# Mutating an antibody against an Acinetobacter DUF1456 family protein

Target, a DUF1456 family protein from Acinetobacter: MVKRRYYKPVTAETYRNLFDLDINGMRILEHLAATFCKSIYVRGGLEADRESCFRAGQNDVVQFILKQINRANDPNYKEQVND

Starting antibody Fv, with heavy and light chains each numbered sequentially: VH: QVQLVQSGAEVKKPGSSVKVSCKASGYTFTSYAIHWVRQAPGQGLEWIGYIYIRHGYIEYNQKFKDKATITADESTNTAYMELSSLRSEDTAVYYCARITITNSYWGQGTLVTVSS VL: DIQMTQSPSTLSASVGDRVTITCSASSSSGFYHWYQQKPGKAPKLLIYTWNNLASGVPARFSGSGSGTEFTLTISSLQPDDFATYYCHQLRAPINTFGQGTKVEVK

Here is the predicted structure of the unmutated complex.
Amino acid sequence: MVKRRYYKPVTAETYRNLFDLDINGMRILEHLAATFCKSIYVRGGLEADRESCFRAGQNDVVQFILKQINRANDPNYKEQVND
Amino acid sequence: QVQLVQSGAEVKKPGSSVKVSCKASGYTFTSYAIHWVRQAPGQGLEWIGYIYIRHGYIEYNQKFKDKATITADESTNTAYMELSSLRSEDTAVYYCARITITNSYWGQGTLVTVSS
Amino acid sequence: DIQMTQSPSTLSASVGDRVTITCSASSSSGFYHWYQQKPGKAPKLLIYTWNNLASGVPARFSGSGSGTEFTLTISSLQPDDFATYYCHQLRAPINTFGQGTKVEVK
Repeated sequence: MVKRRYYKPVTAETYRNLFDLDINGMRILEHLAATFCKSIYVRGGLEADRESCFRAGQNDVVQFILKQINRANDPNYKEQVND
Repeated sequence: QVQLVQSGAEVKKPGSSVKVSCKASGYTFTSYAIHWVRQAPGQGLEWIGYIYIRHGYIEYNQKFKDKATITADESTNTAYMELSSLRSEDTAVYYCARITITNSYWGQGTLVTVSS
Repeated sequence: DIQMTQSPSTLSASVGDRVTITCSASSSSGFYHWYQQKPGKAPKLLIYTWNNLASGVPARFSGSGSGTEFTLTISSLQPDDFATYYCHQLRAPINTFGQGTKVEVK
């Protein structure tokens, strides 16, 4: 009997195992946050509004990762498969 | 729920050692790190080090590298911190904590008093 | 070695005041947290990773900042908020606490 290899669906636990349990993963997330989680508000009219939205988008990716980690760290967490 | 219960207060003489225990419950012990933090009377928090239980990886604050020894026993879900060559400056409350990027759970603290 | 400096060291305030505590790090990067501690109790996490409220923390608490300077704000101080506050940096694998800020009754 031959078993095929396959990858499990990505879950909140997948993010925690990569970014909160592994030192290199934590360092990568720190670097992403330092790079992309700067001050969102930019003064200066319409051009600044576009830059503020762009920075909010950059921040939102990092915040999404933190949200997954937080869900996995919650003792009341129930598994959700995002595929 | 997640609980960390520490051993009781200790009174020790200079030059001796002490081993503080931290029993974890309500979560998968091996999936998280346990940190040790001290607080001298009237002073702030000082990070001592941590152990990642699953990997057995231990990291120390350089200040405590020759003072503290952190271990864990997976069979009893218990982390330990041993302090050696105690001096009066080591008088403090010692906390264990499960610290992650997004939350933390703390033990009640263990007062270690070093006096002659 | 990372050094974390909080300002002020002690703050006298009245119920209803807006309170701001600042934490400066000697170098950038890392995750910044804020803890509250009352006498005889373990620290309690308030803010994780700059500006995220921990579970069960009242909305009057907020965090902000980037780089090497971070703030904790209490928009309207309540009686339960008289405590000592610590900033904390995680720069894996190293953890560093600030020296603390005591918020006391004016």

Every structure and effect here comes from a computer model of the interface, not from measurement.

## Trial 1: heavy Y32H/R54L

Heavy Tyr32 lies against target Arg16 and hydrogen-bonds to the Ala72 backbone, while heavy Arg54 grazes target Leu21. What does replacing both do?

Prediction: The modelled interface deteriorates, so the starting design remains the running best. His32 bonds to target Arg16 and Asn73, Leu54 has no steady partner, and heavy Val2, Ser31 and Tyr52 lose contacts. The smaller ring may seat its loop differently.

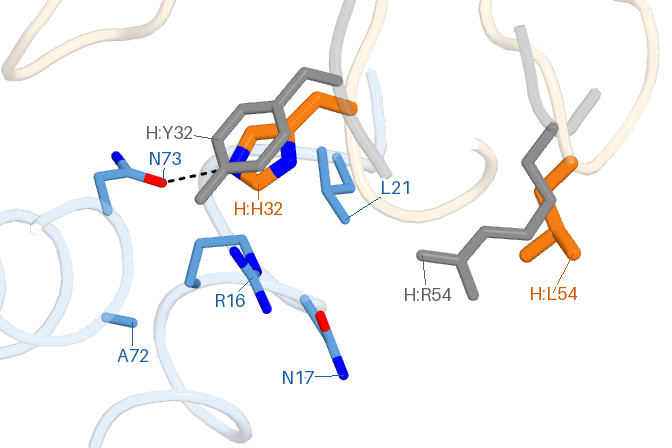
Heavy Y32H/R54L near target Arg16, Leu21 and Asn73, with old side chains gray, new ones orange and target residues blue. Throughout, dashed lines are the polar contacts of just the one model drawn; some don't hold up in repeat predictions, and the text doesn't count them.

## Trial 2: heavy N103E, light S29E/A54Q/L90Y

Heavy Asn103 bonds to target Asn73's backbone. Light Ser29 brushes target Ala34, light Ala54 has no steady partner, and light Leu90 meets target Met26. How do larger residues fare?

Prediction: They underperform in silico. No reliable binding arrangement emerges, leaving the cause unclear.

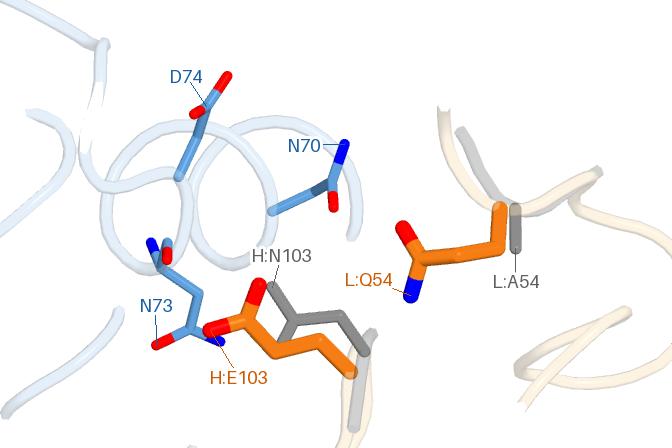
Heavy N103E and light A54Q near target Asn70, Asn73 and Asp74.

## Trial 3: light F31L/Y48F

Light Phe31 rests on target Leu29 and Glu30, and light framework residue Tyr48 on target Asn70. Do conservative mutations matter here?

Prediction: Computed binding is about unchanged, and neither is kept. Leu31 still touches Glu30 and Phe48 still touches Asn70, suggesting that similar hydrophobic side chains suffice.

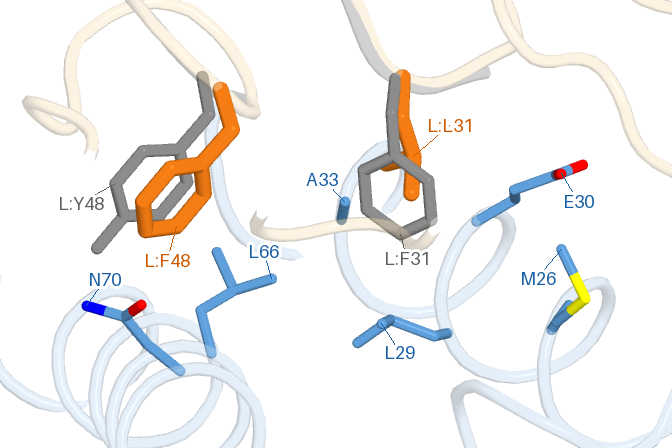
Light F31L/Y48F near target Leu29, Glu30 and Asn70.

## Trial 4: heavy Y32A/T102N

Heavy Tyr32 contacts target Arg16 and Ala72. In CDR-H3, Thr102 nestles against target Ile69 and Asn70 and bonds to Asn73. Can alanine and asparagine stand in?

Prediction: The pair is predicted to weaken binding. The antibody's placement is uncertain, but losing both a ring and threonine's methyl group may cost packing.

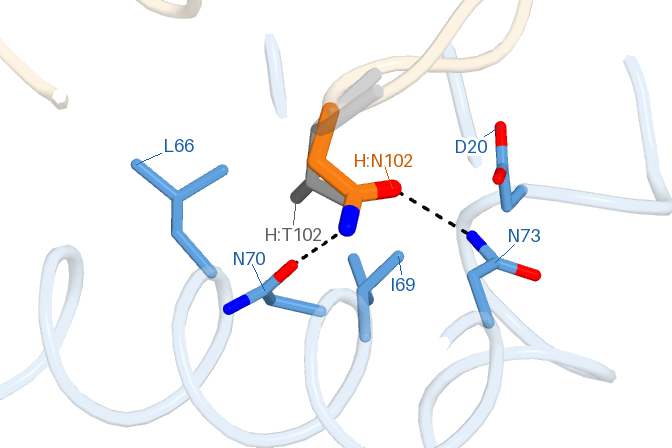
Heavy T102N near target Ile69, Asn70 and Asn73.

## Trial 5: heavy N103P, light R91I

What follows from replacing heavy Asn103, which bonds to target Asn73's backbone, and light Arg91, which skims target Glu30?

Prediction: Computed binding goes down sharply, with no dependable structure. Proline may distort CDR-H3, though its effect cannot be separated from isoleucine's.

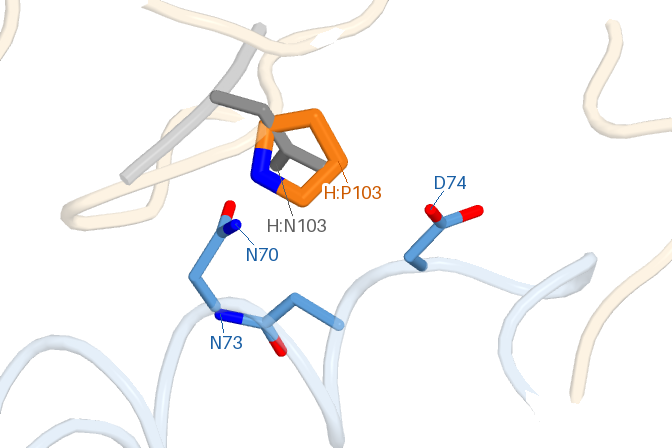
Heavy N103P near target Asn70, Asn73 and Asp74.

## Trial 6: heavy Y32L, light L90K

Heavy Tyr32 spans target Arg16 and Ala72, and light Leu90 leans on target Met26. How do leucine and lysine compare?

Prediction: They are predicted to impair binding. Lys90 still reaches Met26, but Leu32 makes no lasting contact, and heavy Ser31 and Asn103 lose hydrogen bonds. Leucine probably lacks tyrosine's reach.

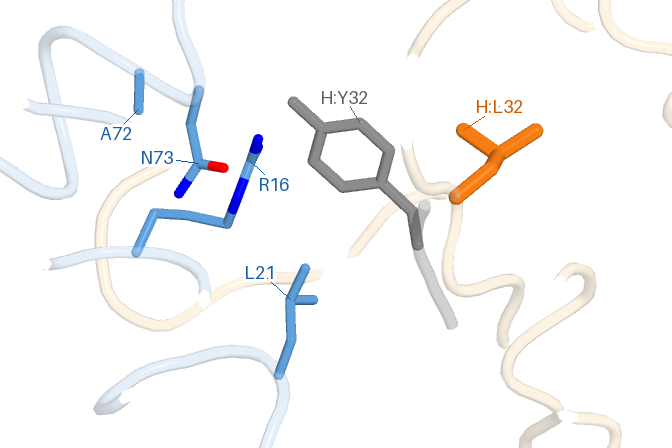
Heavy Y32L near target Arg16, Leu21 and Ala72.

## Trial 7: heavy Y57F/Y105T, light G30L/L90Y

Heavy Tyr57 covers target Ile23, and light Leu90 target Met26. Heavy Tyr105 and light Gly30 only graze target Pro75 and Glu30, respectively. What if all four change?

Prediction: The variant underperforms in silico. Leu30 adds packing and Tyr90 bonds to target Asp20, but Phe57 and Thr105 disengage, and light Ala92 loses target Met26 and Glu30. The added bulk may displace CDR-L3.

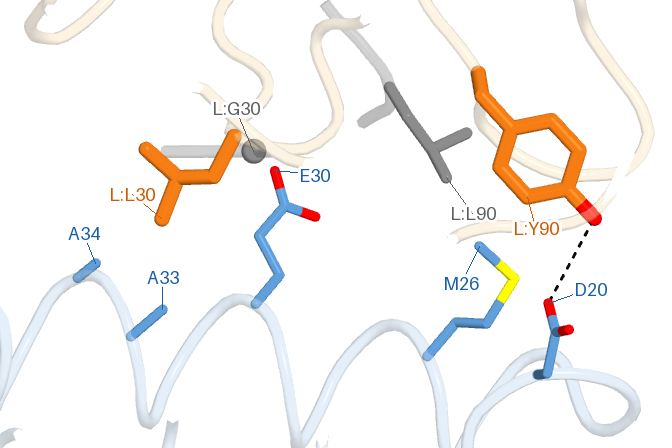
Light G30L/L90Y near target Asp20, Met26 and Glu30.

## Trial 8: heavy T100Y, light Y48E

Heavy Thr100 touches and bonds to target Asn73, while light Tyr48 lies on target Asn70. What do tyrosine and glutamate bring?

Prediction: The modelled interface deteriorates greatly. The complex is too uncertain to read, but Tyr100 may crowd the target helix, while Glu48 gives up an aromatic surface.

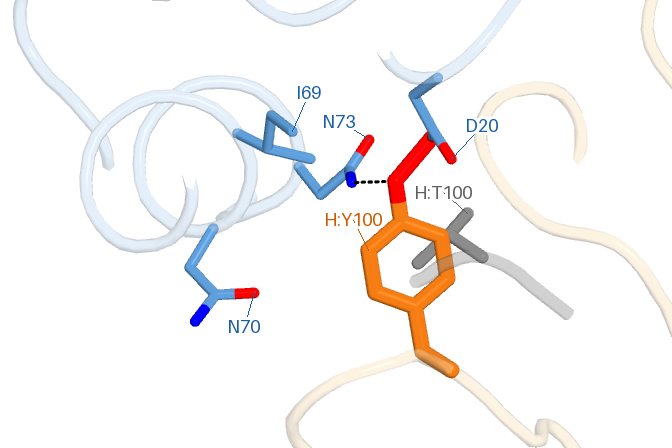
Heavy T100Y near target Asp20, Ile69 and Asn73.

## Trial 9: light G30E/T49N

Light Gly30 brushes target Glu30, and light Thr49 sits against target Leu66. Do more polar residues suit these sites?

Prediction: Computed binding goes down, and the antibody is not reliably placed. The new glutamate might repel target Glu30, and asparagine may suit the leucine less well.

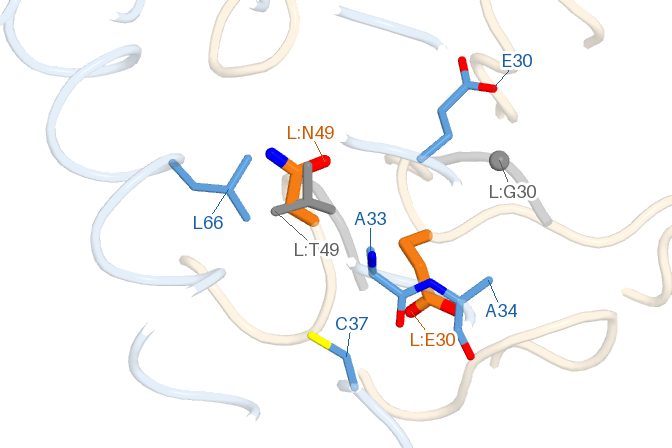
Light G30E/T49N, overlaid on the earlier design's pose, near target Glu30 and Leu66.

## Trial 10: heavy R54F/I101H/T102V, light A92E

Heavy Arg54 skims target Leu21, heavy Ile101 engages target Asp20 and Met26, and heavy Thr102 meets target Ile69, Asn70 and Asn73. Light Ala92 contacts target Met26 and Glu30. How does this set fare?

Prediction: It is predicted to weaken binding severely, and no trustworthy structure results. Possible causes include polar groups beside the greasy Met26 and the loss of Thr102's hydroxyl.

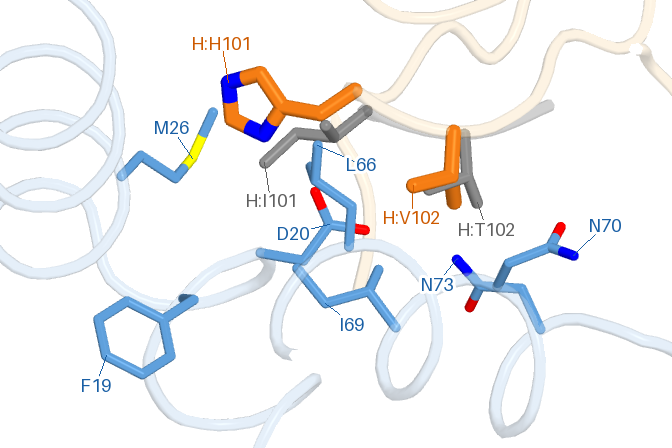
Heavy I101H/T102V near target Asp20, Met26 and Asn73.

## Trial 11: heavy A33R/N103D

Heavy Ala33 in CDR-H1 has no steady partner, and heavy Asn103 bonds to target Asn73's backbone. What happens when both become charged?

Prediction: The modelled interface improves, and this replaces the starting design as the running best. Arg33 forms a salt bridge and a backbone hydrogen bond with target Asp20 and lies against Met26. Asp103 touches Asn73 without the old bond, and heavy Tyr52 loses its bond to Asp20. Charge pairing is the likely gain, though neither mutation is tested alone.

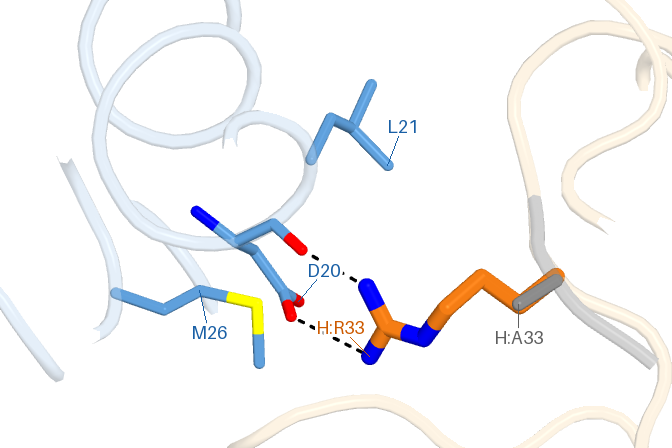
Heavy A33R near target Asp20, Leu21 and Met26.

## Trial 12: heavy S31I/T102F

Heavy Ser31 bonds through its backbone to target Arg16. Heavy Thr102 touches target Ile69 and now bonds to both Asn70 and Asn73. What do larger hydrophobic residues do?

Prediction: Computed binding goes far down, with no convincing arrangement. Phenylalanine lacks threonine's hydroxyl and may be too large for the site.

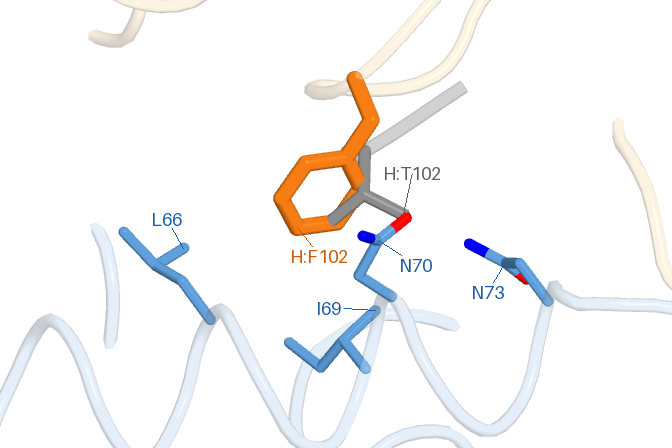
Heavy T102F near target Ile69, Asn70 and Asn73.

## Trial 13: heavy T100K, light F31D

Heavy Thr100 bonds to target Asn73, and light Phe31 covers target Leu29 and Glu30. How are charges received here?

Prediction: The pair underperforms badly in silico. The geometry is unresolved, but lysine may be too long, and aspartate could repel target Glu30.

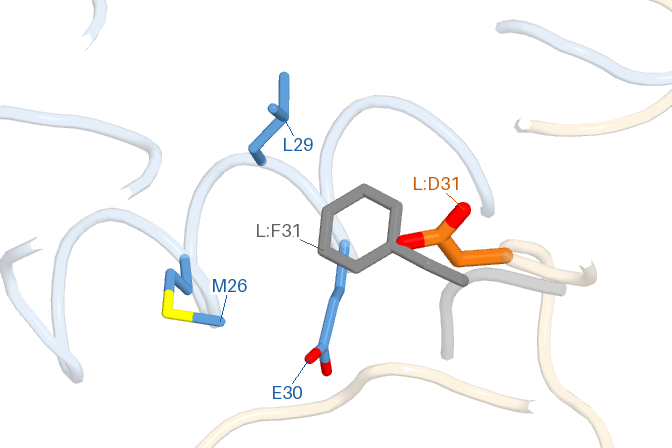
Light F31D, overlaid on the earlier design's pose, near target Met26, Leu29 and Glu30.

## Trial 14: heavy Y57I/R98Y, light Y48L/L90K

Heavy Tyr57 touches target Ile23, and heavy Arg98 bonds to target Asn73's backbone. Light Tyr48 now only grazes target Asn70, while light Leu90 meets target Met26. What does exchanging them do?

Prediction: It is predicted to impair binding. The antibody shifts, none of the new residues makes firm contact, and heavy Ser31 and Thr100 lose hydrogen bonds. Packing gained elsewhere apparently does not compensate.

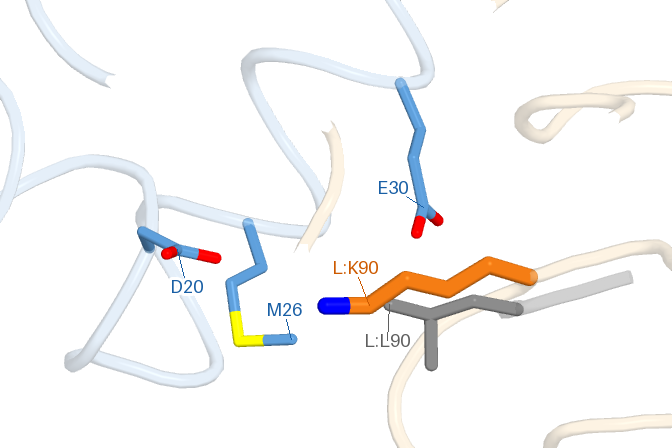
Light L90K near target Asp20, Met26 and Glu30.

## Trial 15: heavy Y52L/Y57V

In CDR-H2, heavy Tyr52 rests on target Leu21 and heavy Tyr57 on target Ile23. What if both rings give way to smaller aliphatic groups?

Prediction: Computed binding goes up, and both mutations join the running best. Leu52 keeps Leu21, while Val57 has no steady partner. Heavy Arg33 now touches Leu21 and bonds to its backbone, perhaps because it has more room. This seems to outweigh heavy Arg54 approaching the like-charged target Arg16.

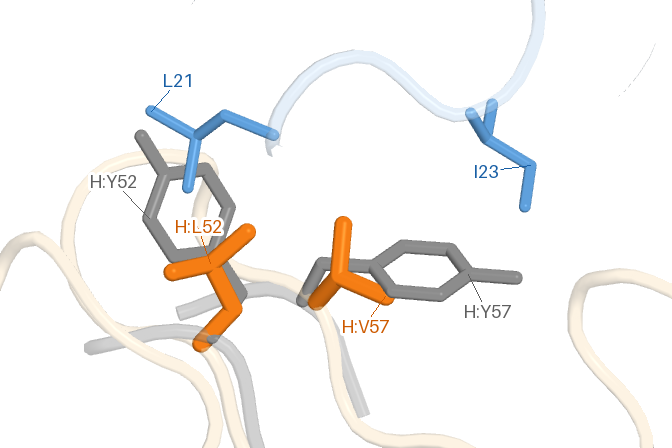
Heavy Y52L/Y57V near target Leu21 and Ile23.

## Trial 16: heavy H55Q/T100G, light R91S/P93D

Heavy His55 lies on target Leu21 and Asp22, and heavy Thr100 bonds to target Asn73. In CDR-L3, Arg91 skims target Glu30 and Pro93 touches target Ile23. How does this combination compare?

Prediction: It outperforms the running best in silico and is carried forward. Gln55 bonds to target Asp22 and the Ile23 backbone, Ser91 bonds to target Glu30, and Asp93 forms a salt bridge with target Arg27. Gly100 gives up Asn73, and heavy Tyr32 takes over from heavy Ser31 in bonding to target Arg16. Together, the new polar pairings probably outweigh the losses.

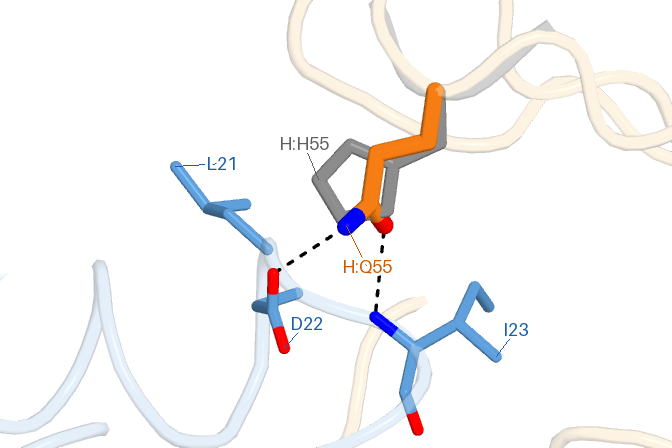
Heavy H55Q, with the old binder overlaid on the new pose, near target Leu21, Asp22 and Ile23.

## Trial 17: heavy I99L/S104A

Neither heavy Ile99 nor heavy Ser104 steadily contacts the target. Does altering these CDR-H3 residues matter?

Prediction: Computed binding stays about level, so the running best stands. Contacts change nearby, but both new residues remain off the target, which may explain the indifference.

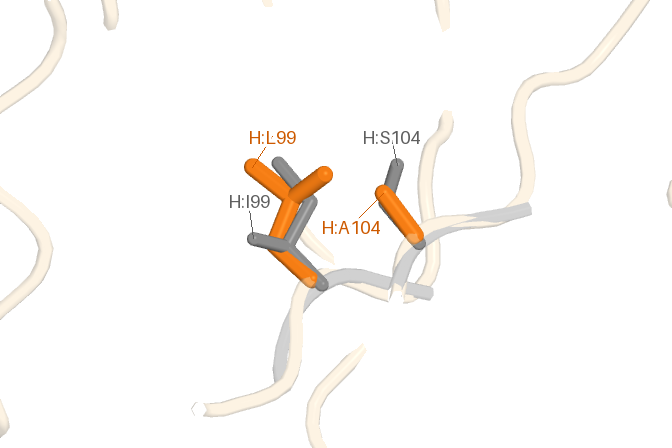
Heavy I99L/S104A, with no target residue close enough to draw.

## What does this target want from a binder?

The best design overall comes from trial 16 and carries heavy A33R/Y52L/H55Q/Y57V/T100G/N103D and light R91S/P93D. It far outperforms the start in silico, with a moderately confident interface.

Final sequence: VH: QVQLVQSGAEVKKPGSSVKVSCKASGYTFTSYRIHWVRQAPGQGLEWIGYILIRQGVIEYNQKFKDKATITADESTNTAYMELSSLRSEDTAVYYCARIGITDSYWGQGTLVTVSS VL: DIQMTQSPSTLSASVGDRVTITCSASSSSGFYHWYQQKPGKAPKLLIYTWNNLASGVPARFSGSGSGTEFTLTISSLQPDDFATYYCHQLSADINTFGQGTKVEVK

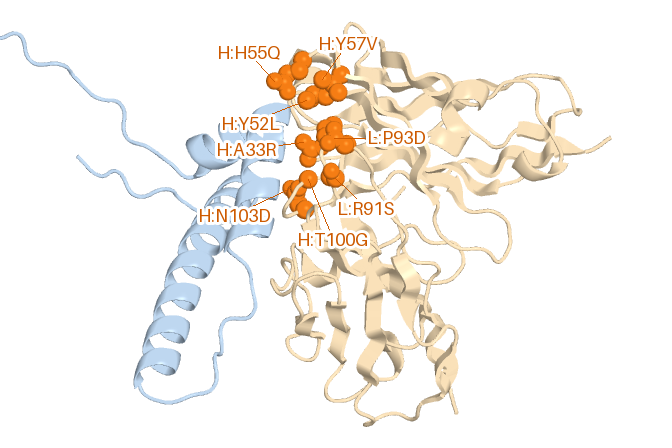
The final complex, with the target pale blue, the binder pale orange and side chains that differ from the start as orange spheres.

The predictions favor polar pairings around a hydrophobic center. Heavy Ile101 and light Phe31, Leu90 and Ala92 cover target Met26. Around them, positive heavy Arg33 meets target Asp20, negative light Asp93 meets target Arg27, and neutral heavy Gln55 and light Ser91 hydrogen-bond to target Asp22 and Glu30, respectively.

They also favor keeping heavy Tyr32 beside target Arg16, the compact, hydroxyl-bearing heavy Thr102 against target Ile69, Asn70 and Asn73, and an aromatic ring at light 48. Smaller aliphatic residues suit heavy 52 and 57 when changed together.

Because mutations always come in groups, the warnings are inferences. The predictions disfavor bulk at heavy 100 and 102, proline at heavy 103, tyrosine or lysine at light 90, and acidic residues at light 30, 31 or 92, next to target Glu30.